The target is UPF0102 protein KJ781_00470, from the Patescibacteria group.

Target sequence: MTPKDPRRRFGNRGEDLAAVFFMSKGFRIVARNWSCRAGEIDLICERDGVTRFVEVKTRRTTAYGNPEEAVTPAKLRHLGRAVESYLRAVSASPVRYQIDVLGILTVPGKQPEFHHVENVGT

Starting binder: MVSEEKKEELRQILEAAARYALKRAKNEKKKKDFEELLKEIEEMKVEEDEEELYEKLAEFIRKYRQ

The predicted pose of the binder on its target:
């Protein structure tokens, strides 16, 4: 165990919470922090033949509105290119999919809040 | 009542995820690991130590990846 784990523990807590959230809803976790030259995908999970490509937005403060509202059209287009690269890299067959956003508020001293916005970018 | 229910909601989410992982455990070691972790989650007093919840979250993820 190295000192890097303590820093990643806090910084990764939002993505860990996201994985647990989707597991609790019956999703299988396919990949986490998948990356290629085209970009990065925070979480990839699957349920009932539909793959969810998930952008995870974590905030530790309530200074602004919901964390998922920070996802811009430009960010979604960038994510879409990463998704295309993923599909080319891992699949020889059609994949039903959608892009989701999960906002997570992890304010210290308060319970986490989950704001799941399904099927964005259509 | 929303804030207090949110603490229990997170514990329930983690409990459901642990039950999911136990159902999918592929060997006796993972089955035993998740049985033990699930028991710890069920016994957790989230209103007293929310940090323990985050520690169990990290432990769950490590064991699930193995």
């Amino acid at each position: 165990m190295t000192p890097k784990d303590p820093r990643r523990r806090f910084g990764n807590r939002g993505e860990d919470l996201a994985a647990v959230f989707f597991m609790s809803k019956g999703f299988r976790i396919v990949a986490r922090n998948w990356s290629c030259r085209a970009g990065e995908i925070d979480l990839i999970c699957e349920r009932d033949g539909v793959t969810r490509f998930v952008e995870v937005k974590t905030r530790r403060t309530t200074a602004y509105g919901n964390p998922e509202e920070a996802v811009t059209p430009a960010k979604l287009r960038h994510l879409g290119r990463a998704v295309e690269s993923y599909l080319r890299a891992v699949s020889a067959s059609p994949v039903r999919y959608q892009i989701d956003v999960l906002g997570i508020l992890t304010v210290p001293g308060k319970q986490p809040e989950f704001h799941h916005v399904e099927n964005v970018g259509t | 009542m929303v804030s207090e229910e949110k603490k229990e909601e997170l514990r329930q989410i983690l409990e459901a995820a642990a039950r999911y992982a136990l159902k999918r455990a592929k060997n006796e070691k993972k089955k035993k690991d998740f049985e033990e972790l699930l028991k710890e989650i069920e016994e957790m007093k989230v209103e007293e130590d929310e940090e323990e919840l985050y520690e169990k979250l990290a432990e769950f993820i490590r064991k699930y990846r193995q």

All structures and outcomes here are a structural model's predictions, plausible but never measured.

## Round 1: positions 3, 10 and 13

The binder bearing asparagine in place of Ser3, arginine in place of Leu10 and glutamate in place of Ile13 is predicted to underperform the parent, here the starting design. The model cannot place it reliably. Ser3 only grazes the target, but Leu10 lies against target Pro112 and Phe114, and Ile13 against Phe21, Ser24 and Phe114. Charges probably suit this greasy patch poorly, though neither is tested alone.

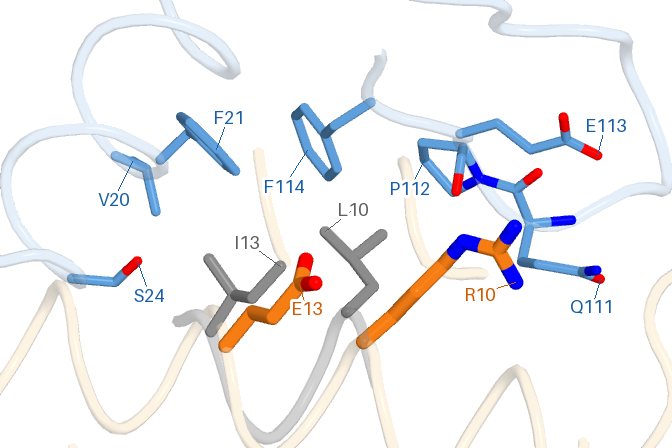
Glu13 and Arg10, overlaid on the parent's pose near target Phe21, Pro112 and Phe114, with old side chains gray, new ones orange and target residues blue. Here and below, any dashes link polar atoms that lie close in one sampled model; the discussion ignores those that don't recur across predictions.

## Round 2: position 16

When isoleucine in place of Ala16 is modeled, the complex is destabilized and has no well-defined arrangement. Ala16, on the binder's first helix, sits against target Ser24. A branched side chain may be harder to fit there, so the parent keeps alanine.

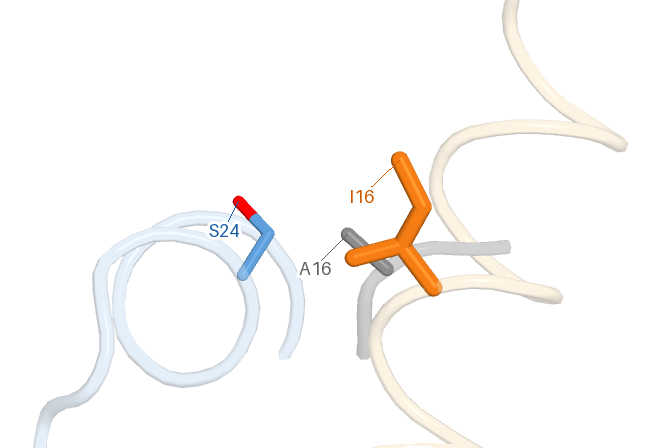
Isoleucine in place of Ala16, beside target Ser24.

## Round 3: position 57

Glutamine in place of Leu57 makes predicted binding little different. The binder docks differently, though. Leu57, on its third helix, covers target Leu17 and Val20, whereas Gln57 meets Met23, Arg28 and Ile29 and hydrogen bonds to the Ile29 backbone. The amide seems to trade hydrophobic contact for a polar partner without net gain, and the parent stays.

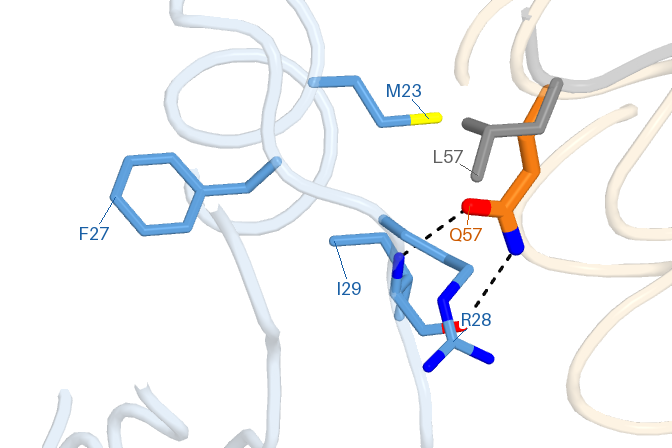
Glutamine in place of Leu57 near target Met23, Arg28 and Ile29, with the old binder overlaid on the new pose.

## Round 4: position 20

The binder bearing asparagine in place of Tyr20 is predicted to outperform the parent by a wide margin. The tyrosine rests on target Met23 and Gly26, at the end of a helix, while asparagine hydrogen bonds to the Met23 backbone. Helix ends expose backbone groups that a short amide can satisfy.

The binder also shifts. Its Glu8 forms a salt bridge with target Lys25, and its Leu10 reaches Leu17 and makes a backbone hydrogen bond to Gln111. Its Lys7 leaves Gln111, and its Ile13 leaves Phe21 and Ser24. The gain may owe as much to this reseating as to the amide's bond. This variant becomes the parent.

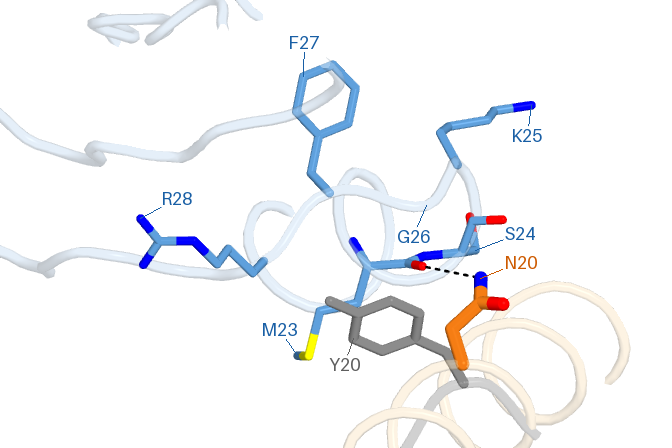
Asparagine in place of Tyr20, beside target Met23 through Arg28.

## Round 5: positions 13, 17 and 65

When lysine in place of Ile13, aspartate in place of Ala17 and tyrosine in place of Arg65 are modeled, the complex is badly destabilized, with no trustworthy pose. In the parent, Ile13 contacts target Val20 and Phe114, and Ala17 nestles against Val20, Met23 and Ser24. Burying charges there likely costs more than any relief from moving binder Arg65's positive charge away from target Arg32.

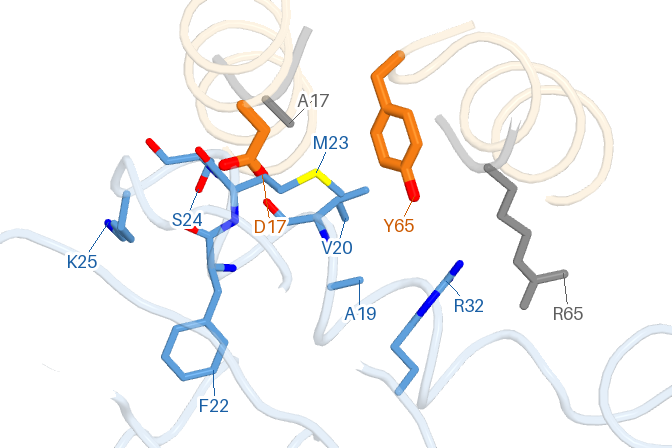
Tyr65 and Asp17, overlaid on the parent's pose near target Val20, Met23, Ser24 and Arg32.

## Round 6: positions 9, 57 and 58

Phenylalanine in place of Glu9, methionine in place of Leu57 and lysine in place of Ala58 make predicted binding stronger. Glu9 touches only target Gln111, while Phe9 also reaches Pro112 and Phe114, good partners for an aromatic ring. Met57 keeps leucine's contacts with target Asp16, Leu17 and Val20, and Lys58 just brushes Asp16.

The pose shifts, bringing binder Lys6 against target Lys110, Gln111 and Pro112, while the contacts Glu8 and Leu10 gained in round 4 disappear. Phe9 is a plausible contributor, but it is not isolated. All three mutations carry forward.

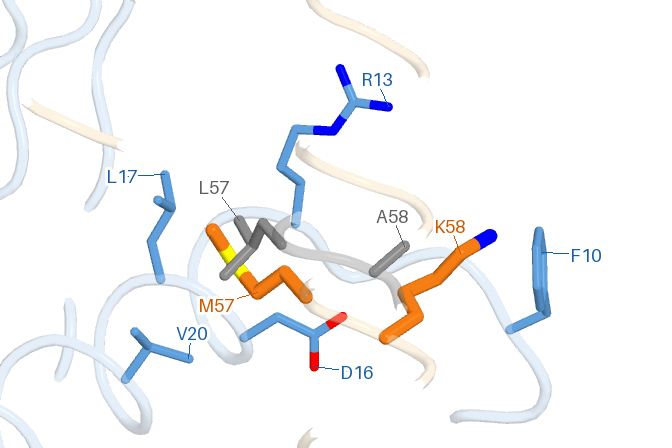
Met57 and Lys58 in place of leucine and alanine, near target Arg13, Asp16, Leu17 and Val20.

## Round 7: positions 16, 24 and 64

The binder bearing isoleucine in place of Ala16, glutamine in place of Arg24 and histidine in place of Tyr64 is predicted to underperform the parent. Ile16 still touches target Ser24. Gln24 keeps the hydrogen bond to the target's Gly26 backbone, shedding both contact and like-charge repulsion with Arg28. His64 stays on target Met23 and Ile29 but loses tyrosine's bond to the Ile29 backbone. Given round 2, Ile16 is a reasonable suspect.

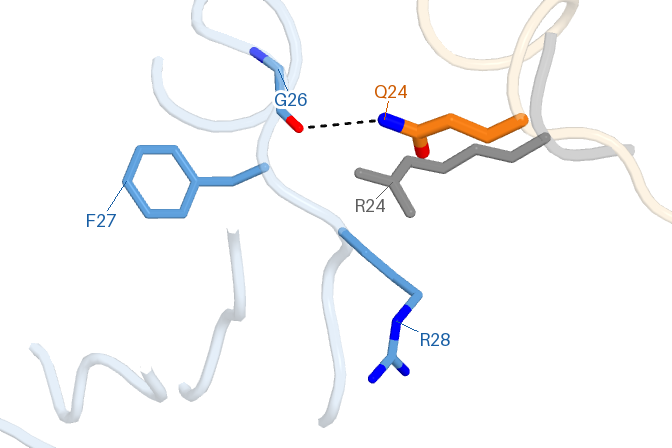
Glutamine in place of Arg24, near target Gly26, Phe27 and Arg28.

## Round 8: positions 9, 10, 54 and 60

When tryptophan in place of Phe9, phenylalanine in place of Leu10, glutamate in place of Tyr54 and tryptophan in place of Phe60 are modeled, the complex is severely destabilized. No dependable docking emerges. The larger side chains may crowd the target around Pro112 (positions 9 and 10) and Val20 and Met23 (position 60). Glutamate also removes the ring that covers target Arg13 and Leu17.

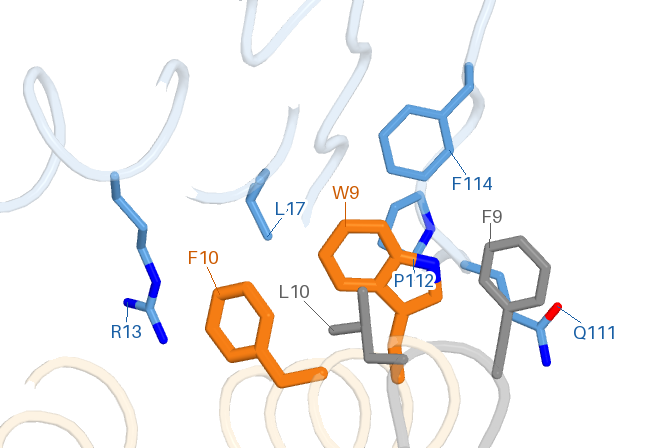
Trp9 and Phe10 in place of phenylalanine and leucine, with target Arg13, Leu17, Gln111, Pro112 and Phe114.

## Round 9: positions 20, 58 and 65

Phenylalanine in place of Asn20, alanine in place of Lys58 and leucine in place of Arg65 leave predicted binding about the same. Phe20 exchanges hydrogen bonds to the target's Met23 and Ser24 backbone for contact with Met23, Gly26, Phe27 and Arg28. Leu65 replaces a repulsion with packing against target Ile29 and Arg32, and position 58 remains marginal. Binder Lys6 loses part of its hold on the target loop. Gains and losses may cancel, and the parent stays.

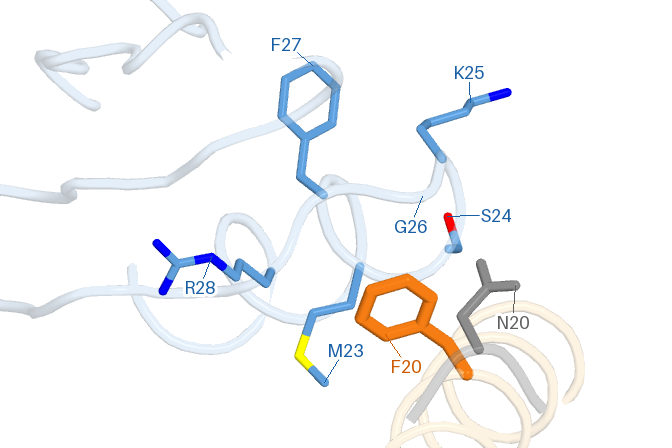
Phenylalanine in place of Asn20, beside target Met23 through Arg28.

## Round 10: positions 10, 24 and 54

The binder bearing methionine in place of Leu10, lysine in place of Arg24 and leucine in place of Tyr54 is predicted to fall far below the parent. Met10 adds target Leu17 to its Pro112 contact, and Lys24 keeps the Gly26 bond but leaves Arg28. Leu54 holds target Arg13 but loses Leu17, and binder Ala17 comes off Val20. These modest changes do not explain so large a drop.

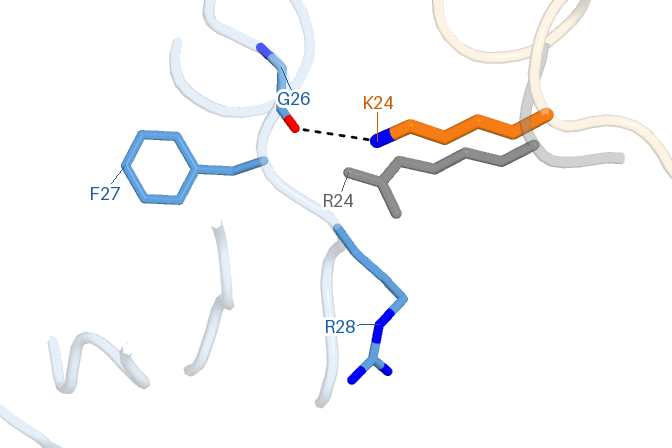
Lysine in place of Arg24, near target Gly26, Phe27 and Arg28.

## Round 11: positions 6, 20 and 60

When tyrosine in place of Lys6, glutamine in place of Asn20 and leucine in place of Phe60 are modeled, the complex is essentially unaffected. Tyr6 keeps target Gln111 and Pro112 but drops Lys110. Gln20 lies against Met23, Ser24 and Gly26 without asparagine's hydrogen bonds, and Leu60 retains Met23 but not Val20. Binder Ile61 picks up target Ala19 and Arg32, perhaps compensating. The parent is kept.

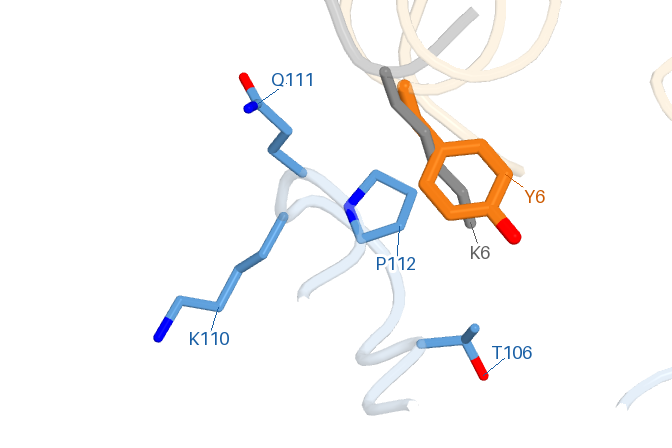
Tyrosine in place of Lys6, near target Lys110, Gln111 and Pro112.

## Round 12: positions 9, 54, 57 and 65

Histidine in place of Phe9, lysine in place of Tyr54, leucine in place of Met57 and leucine in place of Arg65 make predicted binding weaker. His9 retains only target Gln111, and Lys54 gives up tyrosine's packing while putting a positive charge near target Arg13. Leu57 matches methionine's contacts, and Leu65 again meets Ile29 and Arg32. The binder shifts, pulling its Lys6 off the loop and forming salt bridges to target Glu113 and Lys25. These apparently cannot make up for the lost aromatic contacts.

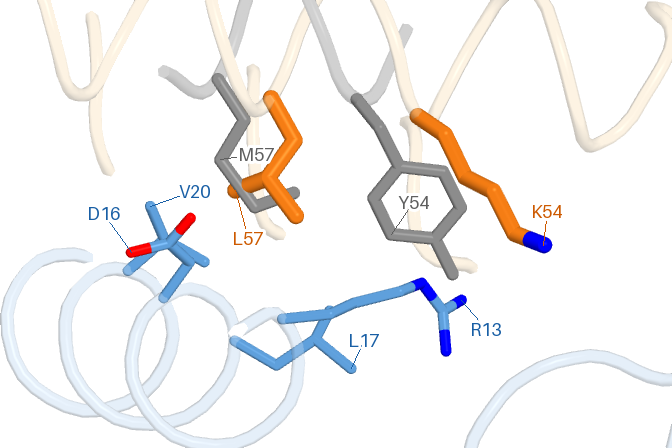
Leu57 and Lys54 in place of methionine and tyrosine, near target Arg13, Asp16, Leu17 and Val20.

## Round 13: positions 13, 14, 17 and 51

The binder bearing alanine in place of Ile13, tyrosine in place of Leu14, glutamate in place of Ala17 and lysine in place of Glu51 is predicted to do far worse than the parent. Its placement becomes uncertain. The parent's Ile13, Leu14 and Ala17 all surround target Val20, so this variant probably disrupts that hydrophobic cluster. It also reverses the charge that pairs with target Arg13.

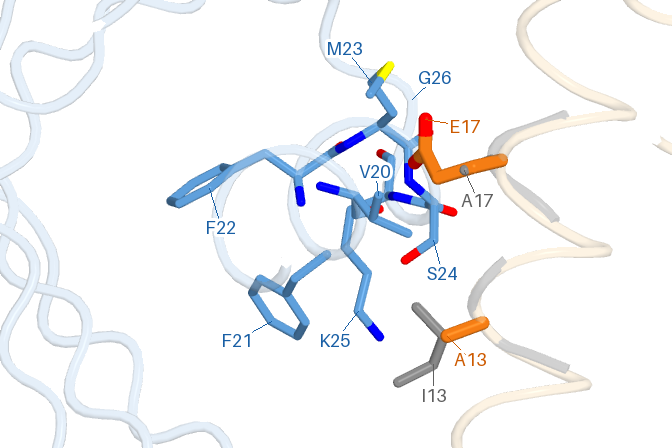
Glu17 and Ala13, overlaid on the parent's pose beside target Val20 through Gly26.

## Round 14: position 17

When leucine in place of Ala17 is modeled, the complex is strongly destabilized and the model finds no convincing fit. Leucine is hydrophobic and favors helices, so size is the likely problem. The space against target Val20, Met23 and Ser24 seems to admit little beyond a methyl group, which also fits the aspartate and glutamate results.

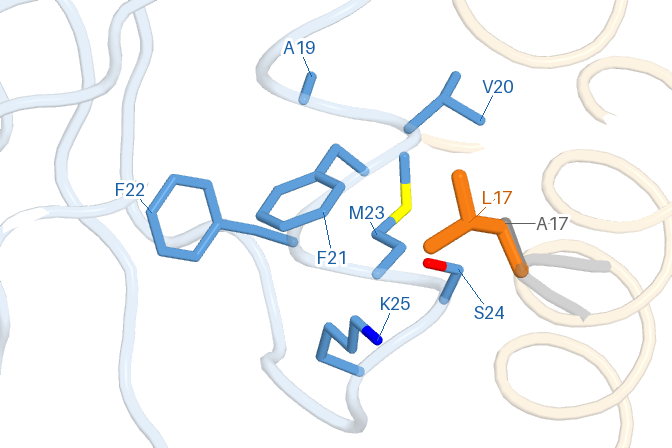
Leucine in place of Ala17, overlaid on the parent's pose near target Val20, Met23 and Ser24.

## Round 15: positions 13, 24, 64 and 65

Leucine in place of Ile13, glutamine in place of Arg24, histidine in place of Tyr64 and leucine in place of Arg65 make predicted binding stronger. Leu13 keeps target Val20 and Phe114 and adds Ser24. Gln24 preserves the Gly26 bond, while His64 holds Met23 and Ile29, keeps the Ile29 backbone bond this time and reaches Arg28. Leu65 rests on Ile29. Elsewhere, binder Ile61 gains target Ala19 and Arg32, Asn20 gains Gly26, and Phe60 loses Val20.

Removing positive charges near target Arg28 and Arg32 plausibly helps. However, Gln24 and His64 also appear in round 7, and Leu65 in rounds 9 and 12, without a net gain, so the credit belongs to the combination. All four carry forward.

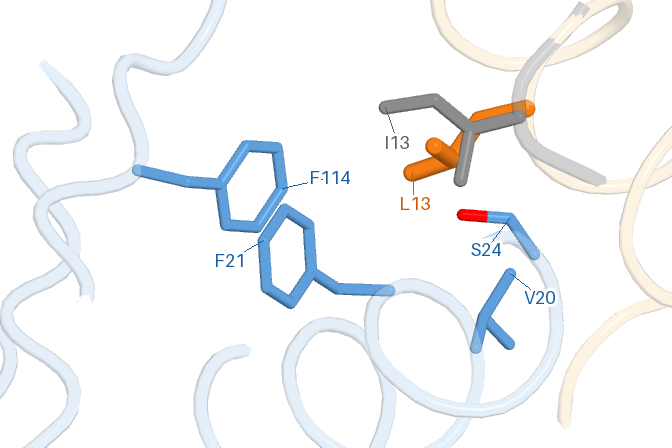
Leucine in place of Ile13, among target Val20, Phe21, Ser24 and Phe114.

## Round 16: positions 2, 17, 54 and 60

The binder bearing threonine in place of Val2, glutamate in place of Ala17, glutamate in place of Tyr54 and tryptophan in place of Phe60 is predicted to underperform the parent badly. It cannot be docked with any certainty. In the parent, Val2 touches target Gly109, Tyr54 covers Arg13 and Leu17, and Phe60 meets Met23. Given round 14, crowding at position 17 could be enough to explain the result.

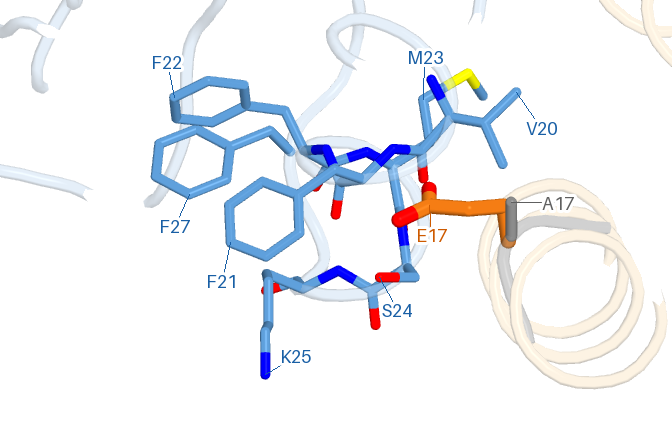
Glutamate in place of Ala17, overlaid on the parent's pose near target Val20, Met23 and Ser24.

## What the predictions favor

The best design is the round 15 binder, predicted to be far better than the start, with a confidently modeled interface.

Final binder: MVSEEKKEFLRQLLEAAARNALKQAKNEKKKKDFEELLKEIEEMKVEEDEEELYEKMKEFIRKHLQ

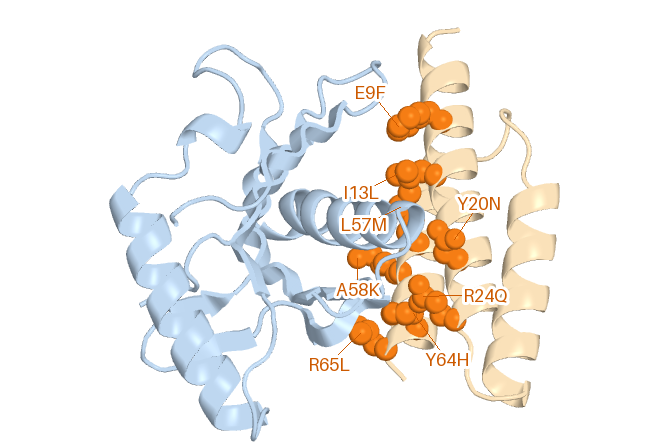
The final complex, with the target pale blue, the binder pale orange and side chains that differ from the start as orange spheres.

The predictions favor hydrophobic cover for target Leu17, Val20 and Met23, supplied by binder Leu13, Leu14, Tyr54, Met57, Phe60 and Ile61. Alanine is preferred at binder positions 16 and 17, where the helices come close. Phe9 and Leu10 suit the target's Pro112 region, with Lys6 along the adjoining loop.

Around the edges, the model favors side chains that can bond to the target's backbone: Asn20 to Met23 and Ser24, Gln24 to Gly26, and His64 to Ile29. Asparagine at 20 is the clearest single gain, although phenylalanine and glutamine are tolerated alongside other mutations. Binder Glu51 complements target Arg13, and uncharged residues at 24 and 65 appear to suit the neighborhood of Arg28 and Arg32.

The clearest things to avoid are leucine at 17 and isoleucine at 16, and probably added bulk at either site in general. Charges at 10, 13 or 17, tryptophan at 60 and replacement of Tyr54 also look unfavorable, though that evidence comes only from combined mutations.